# Designing a minibinder against a bacterial HNH domain protein

The target was a bacterial HNH domain-containing protein, or possibly one domain of it. Its binding site spanned two mostly helical stretches, one rich in lysine, arginine and tyrosine, the other offering exposed phenylalanines and a loop arginine. The binder had 75 residues and three helices.

Target sequence: MAYKNIEDRKAASKRHYYANKLKYLERNQKYRKYIKDLVRDIKEKTPCADCGVNYPYYVMDFDHLENQEKSNIISFFAQTGRVGALKLELAKCEVVCSNCHRARTHKRLE

Starting binder: QKKLSIKEIIEIAFEKAEDLLFRAIKEGDEEAAEEIMGQFVTFFRKMQYQFNDDDEDEFEDNMDYLTFLVQDKFD

This is the structural model for those sequences.
């Protein structure tokens, strides 16, 4: 495989994207809104897994059970509109309030 | 040593992300593609307070294009 072929593929992709840019921007905006609303709804409807209290969405975190660094990935999926990938990662998370999330983080360092 | 401008840093990060993303897409490796996208967003979040309005516009345009590449292959 020649490296010059990858540059041709990049150029073709850019031409197609910019010829249809409005369509793709509108699609992205719809996905971002849908994901944002989904994530907020889950946080508002799910009591903290540790203390059992319901808090506003801005107090709640997703705690990734396999890898805590992936909590940033949840926020990324919400920003970029990647619905399928988000749902797969959310299945690996629990909803916890900020206080309990901080307590979990400290306990894991022990 | 010459200090890179914010615009130059954004362009370097985009080119690196684009190259890595094309490789992941060619191999059909969706997990690698999502990791690359996450790293690009993390870069933005670390740098965003240094961005002027034009830098933010350029980053968002780059982000929308990279999103298109991933969606076109995997969605």
């Amino acid at each position: 495989m020649a490296y010059k072929n990858i540059e041709d593929r990049k150029a073709a992709s850019k031409r197609h994207y910019y010829a249809n840019k409005l369509k793709y921007l509108e699609r992205n905006q719809k996905y971002r809104k849908y994901i944002k609303d989904l994530v907020r709804d889950i946080k508002e409807k799910t009591p903290c897994a540790d203390c059992g209290v319901n808090y506003p969405y801005y107090v709640m975190d997703f705690d990734h059970l396999e890898n805590q660094e992936k909590s940033n990935i949840i926020s990324f999926f919400a920003q970029t509109g990647r619905v399928g990938a988000l749902k797969l990662e959310l299945a690996k998370c629990e909803v916890v309030c900020s206080n309990c999330h901080r307590a979990r983080t400290h306990k894991r360092l022990e | 040593q010459k200090k890179l401008s914010i615009k130059e840093i954004i362009e370097i990060a985009f080119e690196k992300a684009e190259d890595l993303l094309f490789r992941a897409i060619k191999e059909g490796d969706e997990e690698a593609a999502e990791e690359i996208m996450g790293q690009f967003v993390t870069f933005f979040r670390k740098m965003q307070y240094q961005f002027n309005d034009d830098d933010e516009d350029e980053f968002e345009d780059n982000m929308d294009y990279l999103t298109f590449l991933v969606q076109d292959k995997f969605d």

All structures and outcomes here came from computer prediction rather than measurement, and real binding may differ. Each round mutated the baseline, the best design up to that point. Names such as K10 always denote target residues, while binder residues are identified by position.

## The tyrosine-rich helix and R82

Round 1 changed F to W at position 68, where the phenylalanine lay against H16, Y17 and Y24. In the model, this appeared to leave binding no better or worse, and the baseline stayed. Tryptophan kept those neighbours and reached S13, suggesting room for a larger ring but little reward.

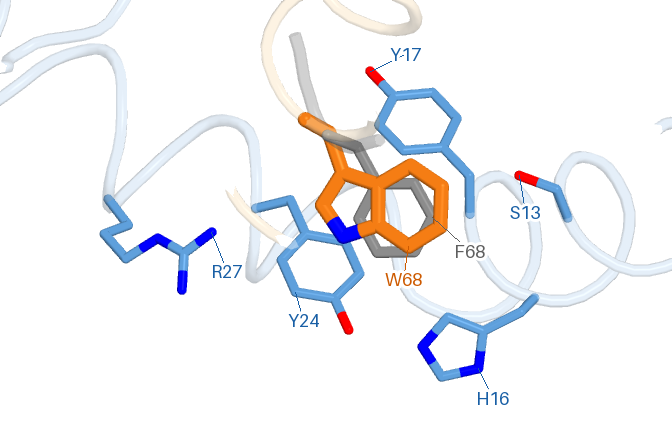
F to W at position 68 near S13, H16, Y17 and Y24, with the old side chain gray, the new one orange and target residues blue. Throughout, dashed lines are the polar contacts of just the one model drawn; the text goes by what most predictions agree on, which may be fewer bonds.

Round 2 changed D to W at position 61, replacing a hydrogen bond to Y18 and a salt bridge with K21. The variant was predicted to be about as potent as the baseline and was not kept. The ring rested on both residues, perhaps trading polar bonds for comparable surface contact.

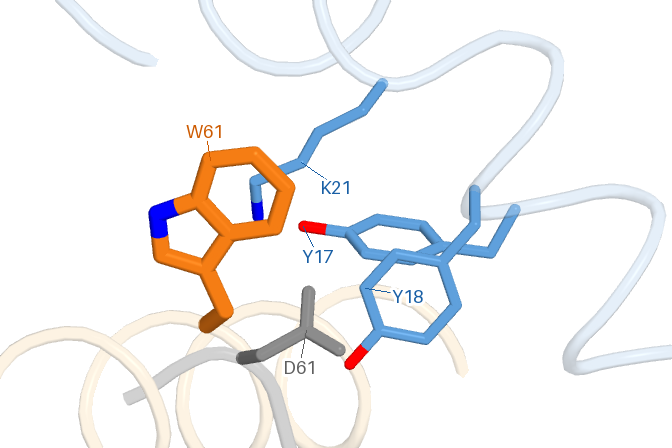
D to W at position 61, beside Y17, Y18 and K21.

Round 3 changed V to K at position 70, which touched R82. This hurt predicted binding badly, and no reliable placement of the binder emerged. A lysine so near an arginine probably introduced charge repulsion.

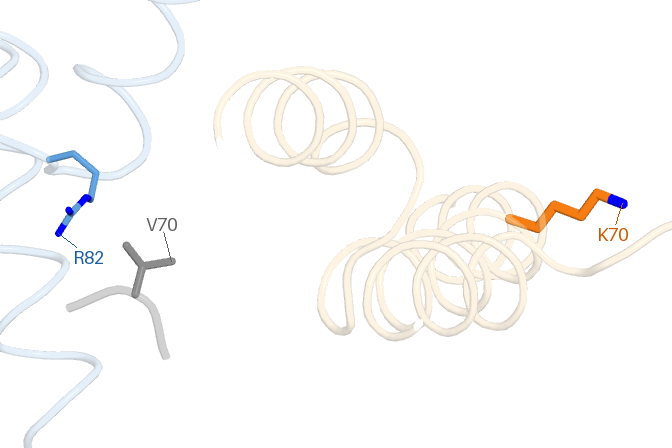
V to K at position 70 near R82, overlaid on the earlier pose.

Round 4 combined E to A at position 34, F to Y at 44, R to H at 45 and T to N at 67. Position 34 had paired with R82 and 45 had hydrogen-bonded to S75; 67 grazed N28 and T80, and 44 had no stable partner. The modelled grip loosened, and the pose became uncertain. Losing the salt bridge was one possible cause.

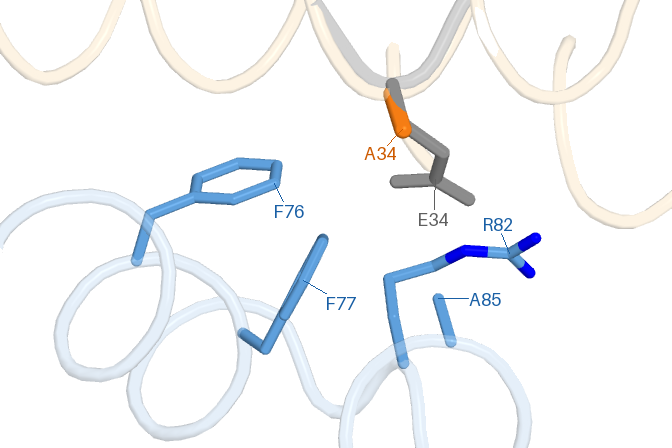
E to A at position 34 near F76, F77 and R82, overlaid on the earlier pose.

Round 5 made D to Y at position 64, T to H at 67, F to L at 68 and D to E at 75. The aspartates had paired with R32 and R82 respectively, and the phenylalanine lay among H16, Y17 and Y24. In the model, the binder appeared far worse at binding, with no dependable pose to reveal which mutation mattered.

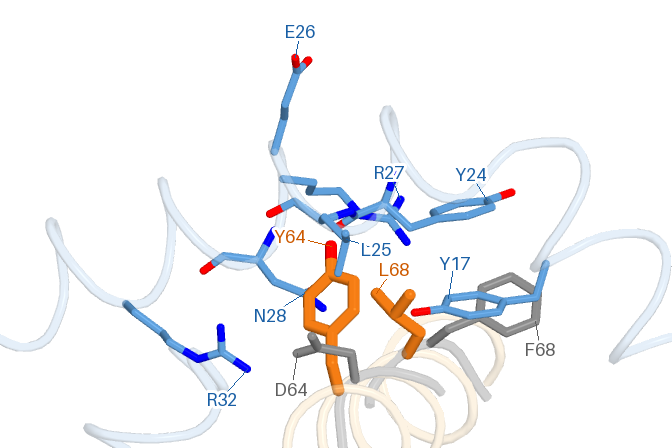
D to Y at position 64 and F to L at 68 near Y17, Y24, L25 and R32, overlaid on the earlier pose.

Round 6 tested F to L at position 68 alone, at that same aromatic cluster. The binder was predicted to be less potent than the baseline, and its placement was doubtful. Since tryptophan had been tolerated, this spot probably needed a broad, flat ring that leucine could not supply.

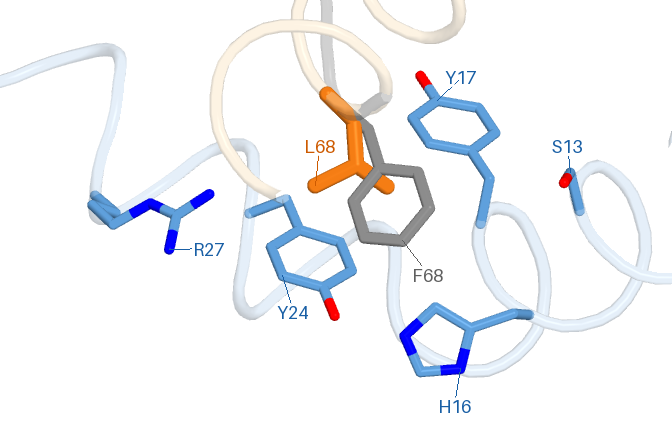
F to L at position 68, beside H16, Y17 and Y24.

Round 7 made E to M at position 34, D to I at 61 and Q to M at 71, replacing polar partners of R82, of Y18 and K21, and of R27, respectively. These mutations severely hurt predicted binding and left the pose unresolved. Position 61 had already accepted a hydrophobic residue, so suspicion leaned toward the other two.

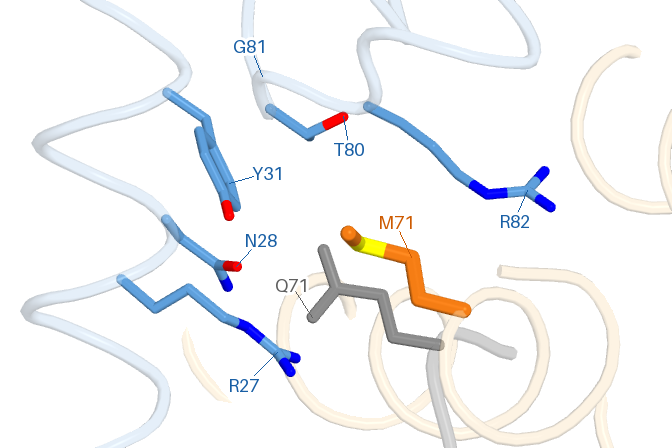
Q to M at position 71, near R27, N28 and Y31.

## The surface around F76

Round 8 changed M to L at position 37, which sat against F76. The predicted grip tightened, and this became the baseline. Leucine still touched F76, while positions 35 and 39 gained contact with N72. Its less flexible side chain may have seated the second helix better.

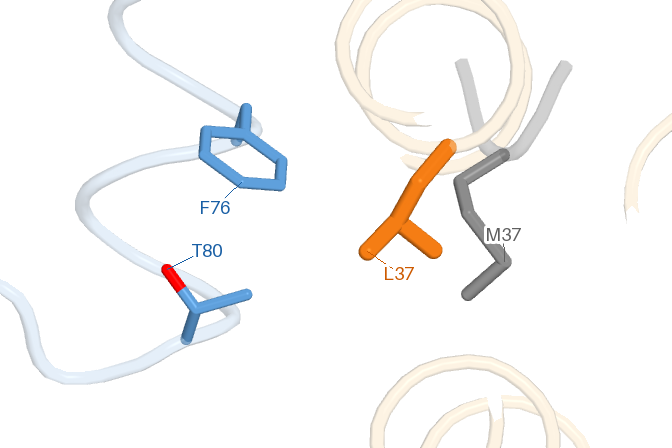
M to L at position 37, beside F76 and T80.

Round 9 made E to D at position 34, T to N at 67 and D to E at 72. Position 34 had contacted F76 and R82, 67 had met Q79 and T80, and 72 lacked a steady partner. In the model, binding appeared worse, so the baseline stayed. Position 67 now hydrogen-bonded to the T80 backbone and 72 paired with R27, but the binder shifted and lost contacts with N72 and S75, possibly outweighing those gains.

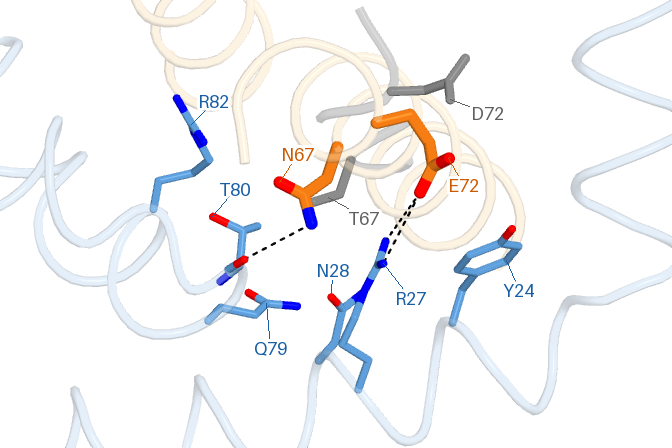
T to N at position 67 and D to E at 72, near Y24, R27 and T80.

Round 10 made F to Q at position 22, E to D at 34, G to M at 38 and V to Q at 41. The phenylalanine had covered R9, K10 and S13, the glutamate met F76 and R82, the glycine only skimmed the F76 area, and the valine touched S75 and Q79. The variant was predicted to be more potent and became the baseline. Position 22 now hydrogen-bonded to R9 and S13, 34 touched F77 while retaining R82, and 38 and 41 lay against F76. Matching polar surface with polar groups while covering the exposed ring plausibly helped, though no single mutation could be credited.

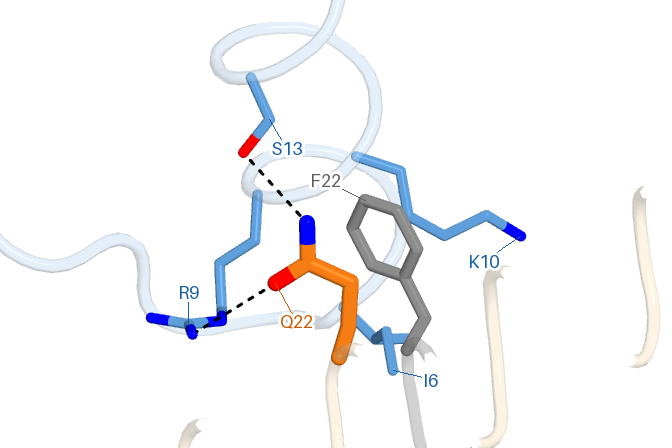
F to Q at position 22, among I6, R9, K10 and S13.

Round 11 made M to S at position 38, R to K at 45 and D to E at 72, whose partners were F76, Q79 and R27 respectively. The change was about neutral for predicted binding and was not kept. Serine still reached F76 and glutamate still paired with R27, though lysine only brushed Q79. These positions seemed fairly forgiving.

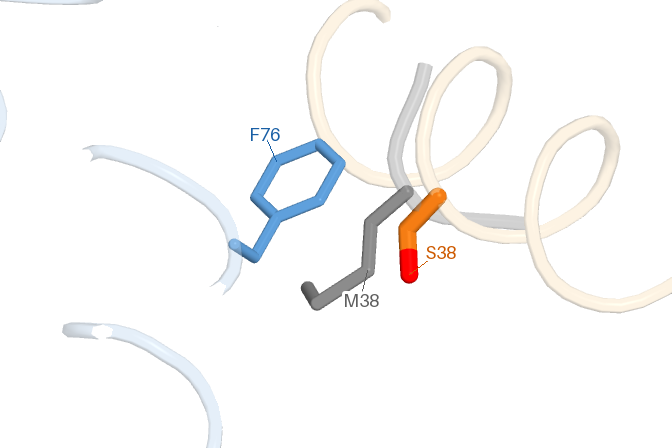
M to S at position 38, beside F76.

## The basic patch at R9, K10 and K14

Round 12 made E to M at position 18, M to E at 38 and F to W at 74. Position 18 had touched K10 and paired with K14, 38 met F76, and 74 grazed R82. The modelled grip loosened sharply. Methionine found no steady partner, and position 22 lost its bond to S13. The missing salt bridge, or a charge placed against F76, might have been responsible.

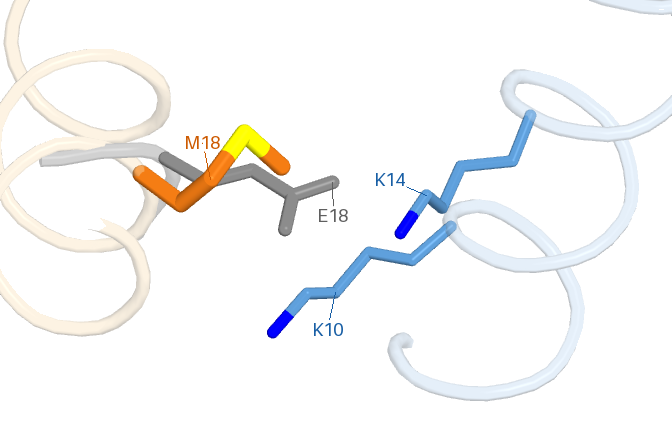
E to M at position 18, near K10 and K14.

Round 13 made E to K at position 18, Q to M at 22 and L to Y at 69. Position 18 had paired with K14, 22 had bonded to R9 and S13, and 69 skimmed S13. In the model, binding appeared much worse, and no trustworthy pose remained. Lysine facing K10 and K14 was a likely source of repulsion.

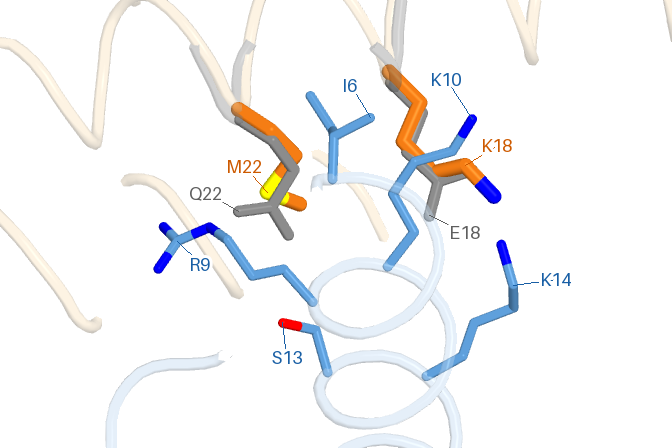
E to K at position 18 and Q to M at 22 near R9, K10, S13 and K14, overlaid on the earlier pose.

Round 14 made E to Q at position 18, E to F at 30, D to W at 34 and L to M at 37. The first acid had paired with K14 and the others with R82, while leucine touched F76. The variant was predicted to be far less potent, with its placement unclear. Stripping negative charge from both ends of a positive site probably contributed.

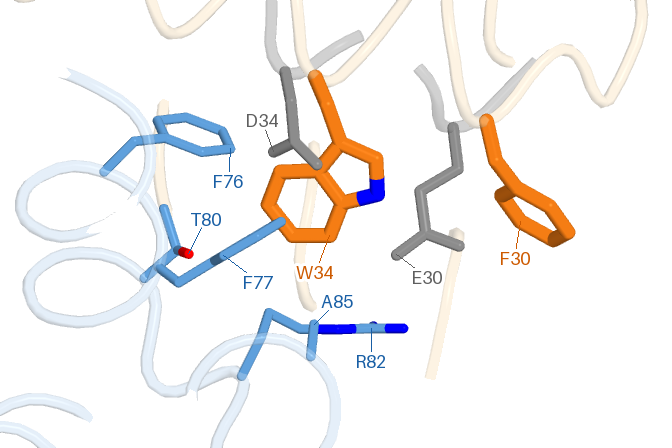
D to W at position 34 and E to F at 30, near F76, F77 and R82.

## Y24, T80 and the wider interface

Round 15 made R to D at position 23, D to N at 64 and T to N at 67, which had touched I6, L25 and T80 respectively. These mutations helped predicted binding and formed the next baseline. Aspartate paired with R9, position 64 stayed on L25, and 67 hydrogen-bonded to Y24 and the T80 backbone, linking the two stretches of the site. Both the charge reversal and that link could have helped. Asparagine at 67 had also appeared in rounds 4 and 9, so it was no guarantee of improvement.

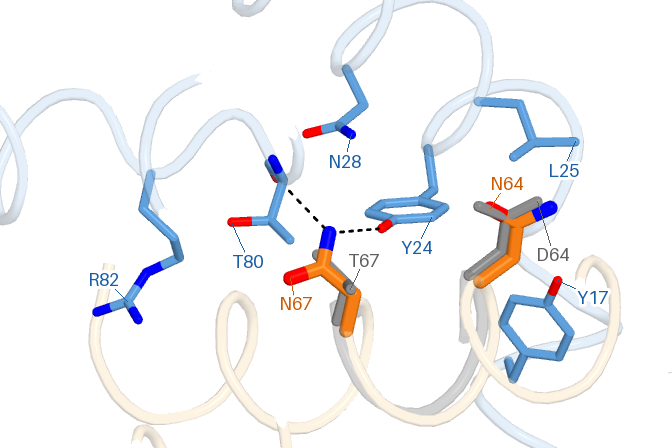
T to N at position 67 and D to N at 64, near Y24, L25 and T80.

Round 16 made R to Y at position 45, N to Y at 67 and L to S at 69. The old residues had bonded to Q79, linked Y24 with T80, and touched S13, respectively. The computed grip loosened greatly. Position 67 still touched T80 but lost its hydrogen bonds, 45 lost its partner, and 69 scarcely reached S13. The bulky rings apparently could not replace directed polar bonds.

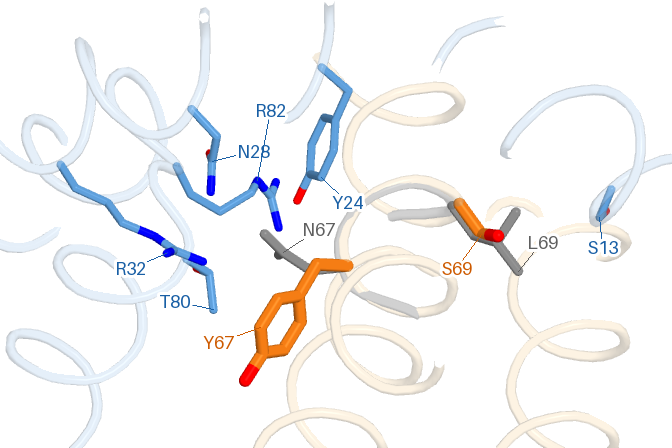
N to Y at position 67 and L to S at 69, near S13, Y24 and T80.

Round 17 made D to N at position 34, L to M at 37, D to N at 61 and N to Y at 67. These had respectively paired with R82, touched F76, grazed Y17 and K21, and linked Y24 with T80. In the model, binding appeared far worse. The R82 salt bridge became a hydrogen bond and position 67 again lost its bonds, which a new one from 61 to K21 seemingly could not offset.

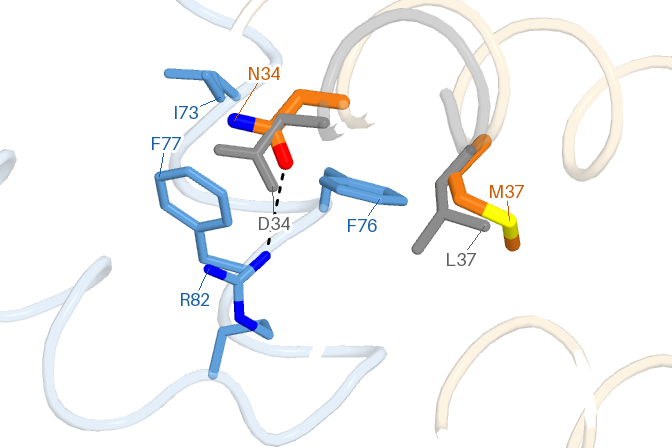
D to N at position 34 and L to M at 37, near F76, F77 and R82.

Round 18 made K to Q at position 26, Q to F at 41, Y to W at 65 and F to L at 68. The lysine had sat near the like-charged R9, the glutamine met F76 and Q79, and both rings flanked Y17. The variant was predicted to be much less potent and could not be placed reliably. Leucine at 68, unfavorable alone in round 6, probably shared the blame.

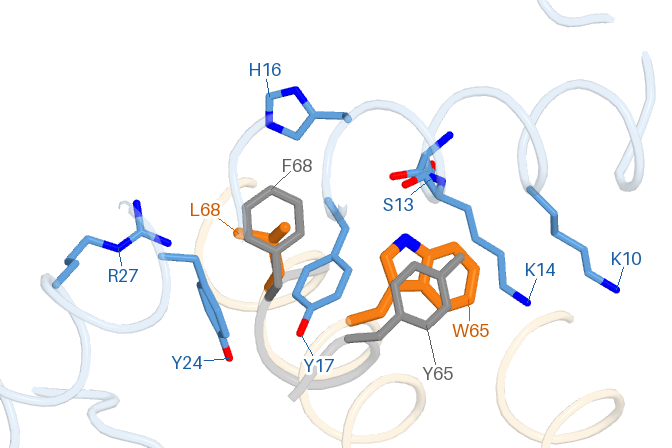
Y to W at position 65 and F to L at 68, near S13, K14, Y17 and Y24.

Round 19 made E to A at position 18, D to L at 19, D to N at 34 and F to I at 74. The acids had paired with K14, K10 and R82 respectively, and the phenylalanine skimmed R82. This badly hurt predicted binding and left the pose in doubt, plausibly because those salt bridges were removed together.

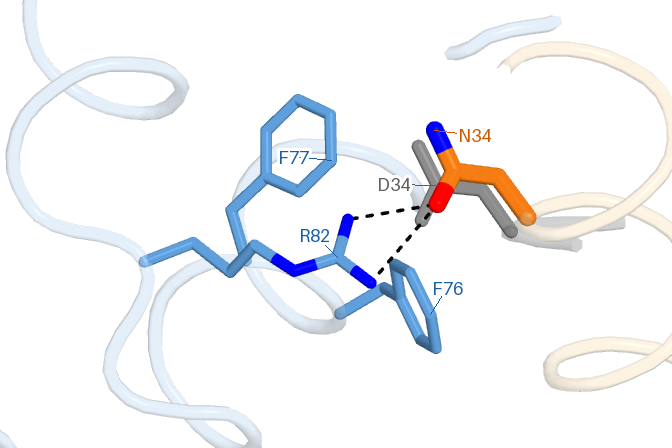
D to N at position 34, near F76, F77 and R82.

## The whole interface

The best design came from round 15 and also carried the mutations of rounds 8 and 10. It was predicted to bind far better than the starting binder, with a confidently modelled interface.

Final binder: QKKLSIKEIIEIAFEKAEDLLQDAIKEGDEEAADEILMQFQTFFRKMQYQFNDDDEDEFEDNMNYLNFLVQDKFD

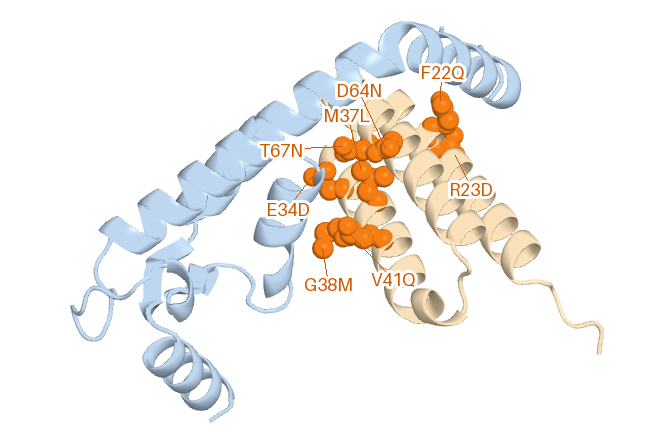
The final complex, with the target pale blue, the binder pale orange and side chains that differ from the start as orange spheres.

## What this target wants

The predictions favored acidic residues facing the target's positive patches: positions 18, 19 and 23 toward K14, K10 and R9, and positions 30, 34 and 75 toward R82. Every variant that removed the charge at 18 or 34 fared worse, although each carried other mutations too.

Between those patches, the models favored an aromatic ring at 68 against H16, Y17 and Y24, and leucine at 37 against F76, both supported by single mutations. Tyrosine at 65 supplied further contact with Y17. Evidence was less direct for the hydrogen-bonding amides at 22, 41, 67 and 71, and position 61 seemed tolerant.

The predictions argued against lysine at 70 and leucine at 68 and, more tentatively, against tyrosine at 67 or any broad exchange of the binder's acids for hydrophobic side chains.